Tuning a minibinder against ClpS

The target is the ATP-dependent Clp protease adapter protein ClpS from Burkholderiales. ClpS delivers proteins to the ClpAP protease for degradation.

Target sequence: MFLMSENPKIPSKGNPVTPYKEDTALLERQAEKVKVPAMYKVMLLNDDYTPMEFVVMVIQEYFNKDQETATRIMLQVHLAGKGVCGIFTRDVASTKVHQVTERSREAGHPLQCTMEEA

Starting minibinder, 66 residues: DEEKRALMKKKAKEFEKYFKIRFKKLKKELREADGSKDKEEIEDAYVKGMNKDIRAFQADQAAIAQ

Backbone model:
């Protein structure tokens, strides 16, 4: 056992007389979920069609990088298959993914922008 | 106007082809490099050259748009 993860009491959904102990454990787990906001990496993925200079421009404009840094990230995208452009809270990261994707499609490029927990 | 936009798009396509060729050469140089220090120097030179070329391309695009 470790461990408290094996305190496996099924959540008492639908049991109105459920012992407060299980309800307390649920509340404690929910409270722990909100103690520290999760941070997310935002990445660009390599493709054979998006022009390299467009990728540099996107990194500069949406991730506030200077041209040298943006070019190095773009190079990482092409050499390693993906490149991290920045790390943000969930809502900001989601907004960046949307903005970059929309801007890319408006320009006619299939550039993919993703996010994952850091 | 429409003619300027068409010329800008044509030059952008040519620039894209140029960079694909340059990137292919970079990958060859990295494969043949004799250590991590040599690879870092090759990448640094590529980045500096690419940034120079991007700035020249941007200036050319701006000149056409005027």
């Amino acid at each position: 056992m470790f461990l408290m993860s094996e305190n496996p009491k099924i959540p008492s959904k639908g049991n109105p007389v459920t012992p407060y102990k299980e309800d307390t454990a649920l509340l404690e787990r929910q409270a722990e979920k909100v103690k520290v906001p999760a941070m997310y990496k935002v990445m660009l993925l390599n493709d054979d069609y998006t022009p390299m200079e467009f990728v540099v421009m996107v990194i500069q404009e949406y991730f506030n990088k200077d041209q040298e840094t943006a070019t190095r990230i773009m190079l990482q995208v092409h050499l390693a298959g993906k490149g991290v452009c920045g790390i943000f809270t969930r809502d900001v990261a989601s907004t960046k993914v949307h903005q970059v994707t929309e801007r890319s499609r408006e320009a006619g490029h299939p550039l993919q922008c993703t996010m994952e927990e850091a | 106007d429409e003619e300027k936009r068409a010329l800008m798009k044509k030059k952008a396509k040519e620039f894209e082809k140029y960079f694909k060729i340059r990137f292919k050469k970079l990958k060859k140089e990295l494969r043949e490099a004799d250590g991590s220090k040599d690879k870092e120097e090759i990448e640094d030179a590529y980045v500096k050259g690419m940034n120079k070329d991007i700035r020249a391309f941007q200036a050319d695009q701006a000149a056409i748009a005027q």

The site on ClpS is mostly helical, with D48, T50 and P51 in a loop. It mixes nonpolar side chains (M52, V56, M74, L75, L79) with polar and charged ones, including E53, Q67, T71, R72 and H78. The binder meets it with two helices. All structures and outcomes here are model predictions rather than experimental results. Each round makes a replacement in the running best, and is judged against that design.

Round 1. What does E43L, in the binder's second helix, do? Prediction: Computed binding goes down sharply. The glutamate rests against target L75, whereas the leucine variant cannot be placed on ClpS with confidence. Leucine looks like a natural partner for L75, and there are no reliable new contacts to explain the loss.

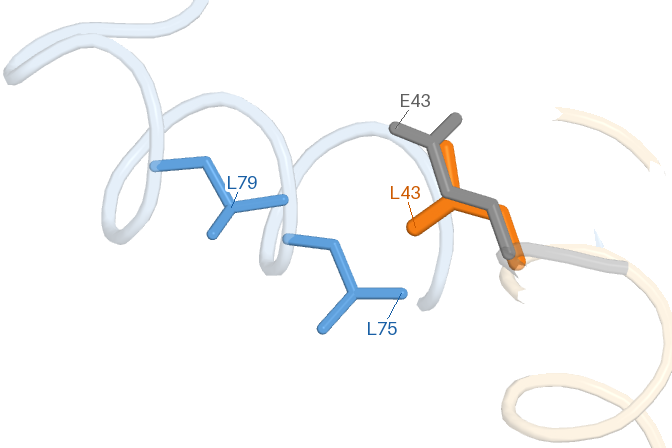
E43L beside target L75 and L79, with the old side chain in gray, the new one in orange and target residues in blue. The close-ups each come from a single predicted structure, whose polar contacts are dashed; some don't hold up in repeat predictions, and the text doesn't count them.

Round 2. How does E43M fare at the same position? Prediction: It ranks far lower than the start. Methionine offers target L75 a flexible, uncharged neighbor in place of glutamate, but the modelled arrangement is again too uncertain to interpret. The start remains the running best.

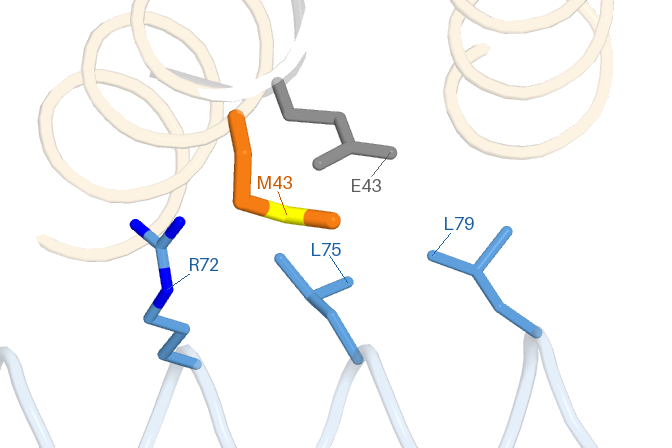
E43M with target R72, L75 and L79.

Round 3. What follows from F23L in the first helix? Prediction: The modelled interaction gets much stronger. Phenylalanine touches target M52, L75, H78 and L79, while leucine keeps only H78. Around it, binder E16 gains a hydrogen bond to the target M52 backbone, and binder F15 shifts from target E53 to M52. Binder F19 takes over target M74 from binder M50, and binder E43 leaves target L75. The smaller side chain may let the helix settle more comfortably. F23L is carried forward.

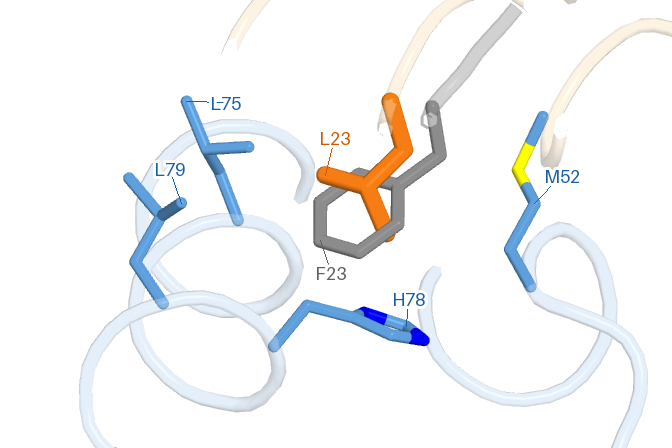
F23L with target M52, L75, H78 and L79.

Round 4. What about L26F, a turn further along? Prediction: This replacement is expected to reduce affinity greatly. Both side chains contact target L75 and L79, but with the ring present, binder F15 and I54 lose target M52 and binder F19 loses target H78. The extra bulk probably disturbs packing elsewhere, despite regained contacts with target E53 and M74.

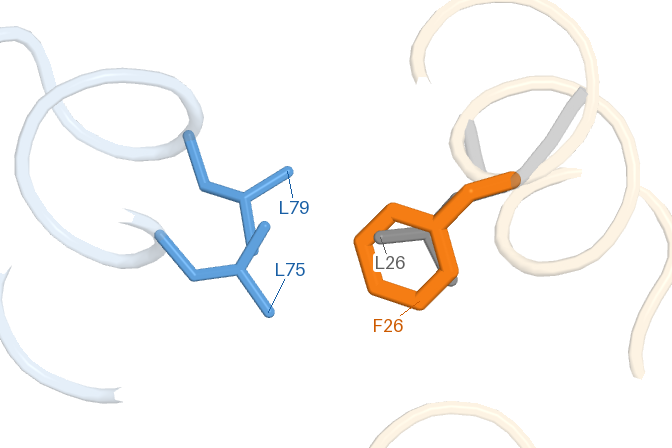
L26F with target L75 and L79.

Round 5. How does the second helix respond to I54W? Prediction: Computed binding goes down. Isoleucine touches target M52, and tryptophan also reaches E53, V56 and Q67. However, binder N51 loses a backbone hydrogen bond with target Q67, and binder F57 parts from target E53. The large ring seems to cost its neighbors more than it adds.

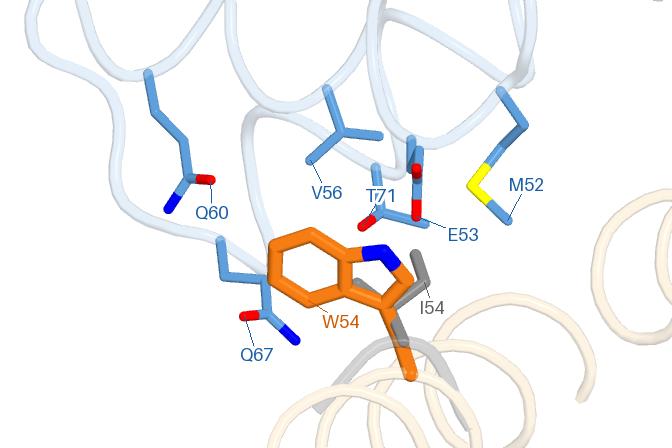
I54W with target M52, E53, V56, Q60, Q67 and T71.

Round 6. What is the effect of A12E in the first helix? Prediction: The ranking stays about level. Alanine only grazes target E53, and glutamate puts a like charge near it. Any repulsion appears mild, perhaps because water screens it. The replacement is not kept.

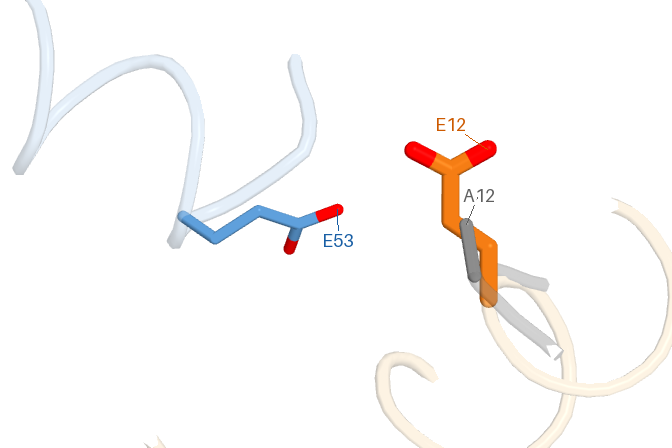
A12E with target E53.

Round 7. Where does E16P, in the same helix, leave the design? Prediction: It is predicted to impair binding severely. Glutamate lies against target P51 and hydrogen bonds to the M52 backbone, though it sits near the acidic E53. Proline loses both favorable contacts and merely brushes E53, which binder F57 also releases. Lacking a backbone NH, proline may distort the helix too.

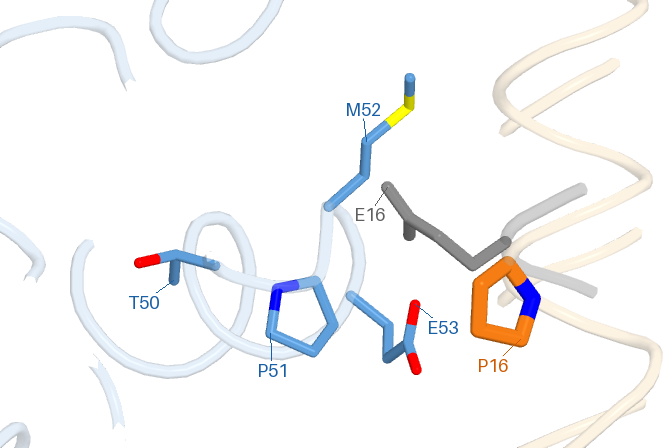
E16P with target T50, P51, M52 and E53.

Round 8. How does I54V compare with the running best? Prediction: The modelled interaction gets weaker. Valine touches target M52 just as isoleucine does, so the contacts do not explain the drop. Taken with the tryptophan result, it suggests that isoleucine's intermediate size suits this spot.

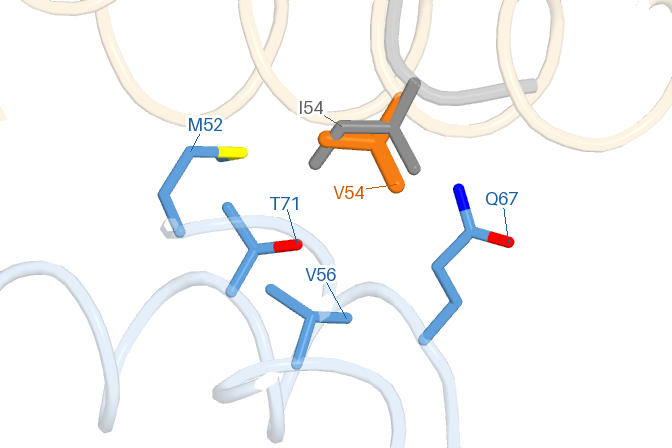
I54V with target M52, V56, Q67 and T71.

Round 9. What happens with L23Q? Prediction: The variant ranks far lower. Leucine leans on target H78, but glutamine leaves the binder without a dependable placement. One plausible reason is the cost of stripping water from an amide in largely nonpolar surroundings.

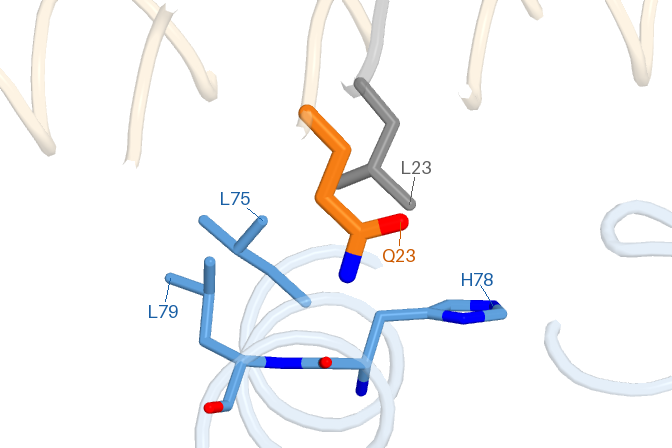
L23Q with target L75, H78 and L79.

Round 10. What does E43F do in the second helix? Prediction: It is expected to enhance affinity. Glutamate by now only skims target L79, while phenylalanine lies against R72, L75, Q76 and L79. Binder V47 gains target L75 as binder L26 loses it, and target Q67 picks up a hydrogen bond from binder N51 and a contact from binder R55. A flat ring may cover this patch in a way that leucine and methionine cannot, although those were tried before F23L, so the comparison is imperfect. E43F joins the running best.

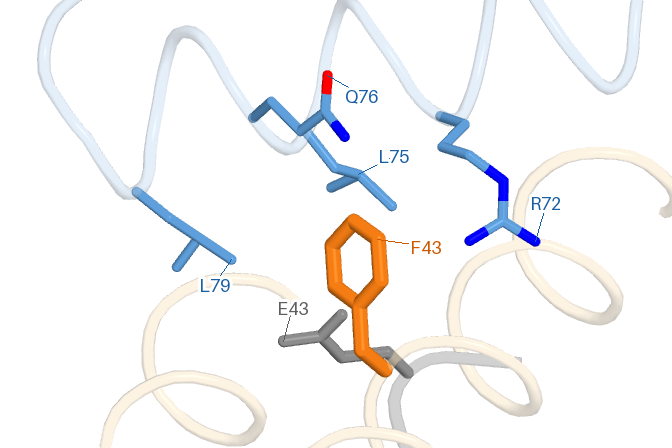
E43F with target R72, L75, Q76 and L79.

Round 11. How does the charge reversal R55E, later in that helix, play out? Prediction: Computed binding is essentially unchanged. Arginine rests on target Q67 and glutamate hardly reaches it, suggesting that this contact is worth little. Arginine stays.

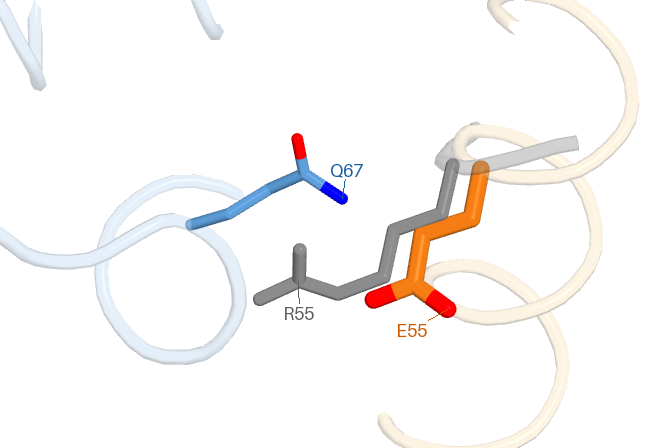
R55E with target Q67.

Round 12. What comes of F19L in the first helix? Prediction: Computed binding goes up. Phenylalanine spans target M52, M74, L75 and H78, and leucine retains just M52. Binder K20 and L23 now reach M52 too, and K20 hydrogen bonds to the target D48 backbone. Binder E16 is no longer close to the like charge of target E53, while binder F15 and V47 lose target M52 and L75, respectively. As at position 23, removing a ring may let the helix sit better. F19L is carried forward.

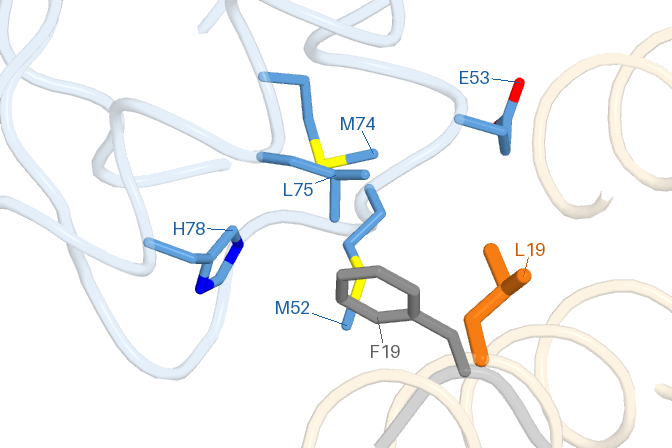
F19L with target M52, E53, M74, L75 and H78.

Round 13. And K20V, next door? Prediction: Expected affinity holds roughly steady. Valine keeps lysine's contact with target M52 but cannot hydrogen bond to the D48 backbone, so that bond appears dispensable. The running best retains lysine.

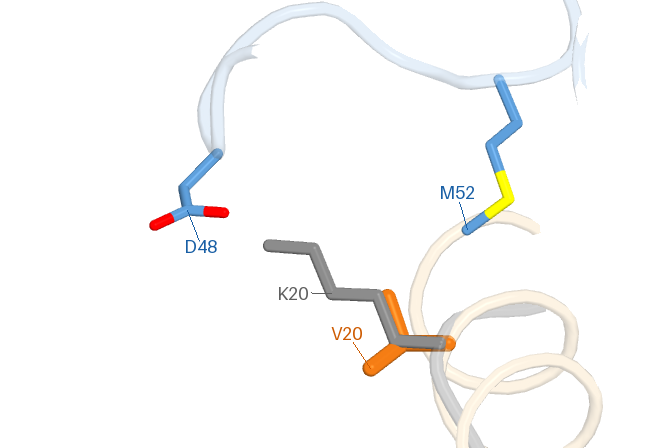
K20V with target D48 and M52.

Round 14. How does R55T fare? Prediction: It ranks about the same and is not adopted. Arginine now makes only glancing contact with target Q67, whereas threonine hydrogen bonds to it. Binder N51 loses its hydrogen bond to target T71, so the changes may cancel.

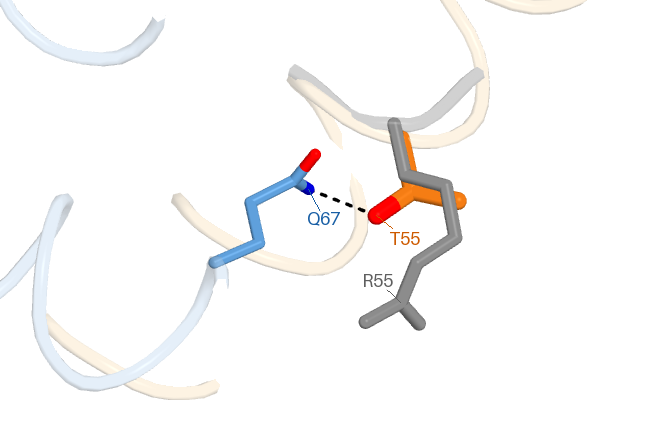
R55T with target Q67.

Round 15. What is the effect of L23N? Prediction: The modelled interaction gets much weaker. Asparagine keeps leucine's contacts with target M52 and H78 and adds a hydrogen bond to H78. Target L75 passes from binder L26 to V47, and binder M50 gains target T71. As with glutamine, burying a polar group is probably costly, and the new bond does not seem to repay it.

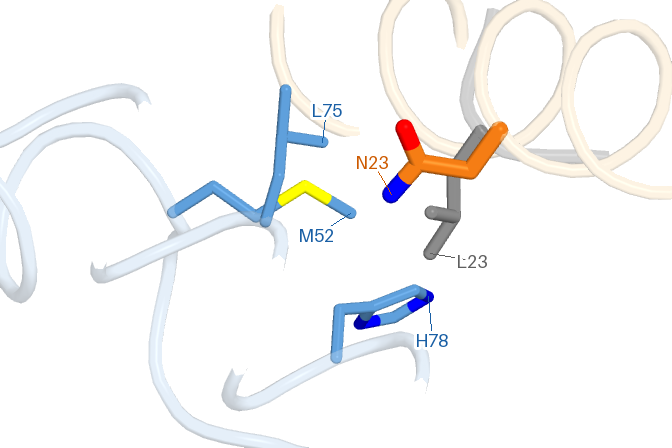
L23N with target M52, L75 and H78.

Round 16. What about R55Q? Prediction: Computed binding hardly moves, and arginine is retained. Both side chains scarcely meet target Q67, consistent with a peripheral position where charge matters little.

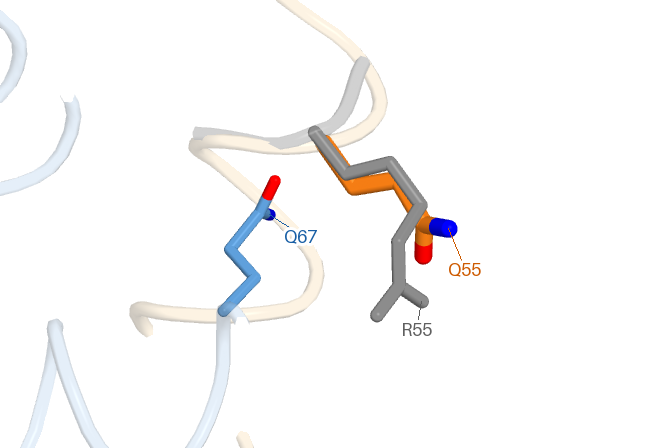
R55Q with target Q67.

The best design overall is F19L/F23L/E43F. It ranks far higher than the start, and its interface is predicted with confidence.

Final sequence: DEEKRALMKKKAKEFEKYLKIRLKKLKKELREADGSKDKEEIFDAYVKGMNKDIRAFQADQAAIAQ

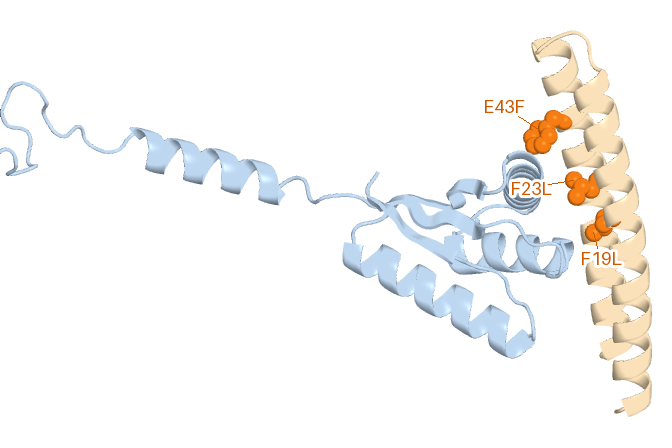
The final complex, with ClpS in pale blue, the binder in pale orange and side chains that differ from the start as orange spheres.

So what does ClpS want from a binder? The predictions favor nonpolar side chains sized to their positions. On the binder's first helix, that means leucine at 19 and 23, against target M52 and H78, and at 26, against target L75 and L79. On the second, it means phenylalanine at 43, across target R72, L75, Q76 and L79, and isoleucine at 54, near target M52 and V56.

Polar contacts frame this modelled core. Binder E16 hydrogen bonds to the target M52 backbone. Binder D44 pairs with target R72, and binder N51 bonds to target Q67 and T71, although neither D44 nor N51 is varied here. Binder positions 12, 20 and 55 tolerate the replacements tried.

The predictions disfavor phenylalanine at binder positions 19, 23 and 26, amides at 23, proline at 16, and tryptophan or valine at 54, along with leucine or methionine at 43 in the starting design. A side chain that touches more of the target does not necessarily rank higher, so its effect on its neighbors deserves as much attention as its own contacts.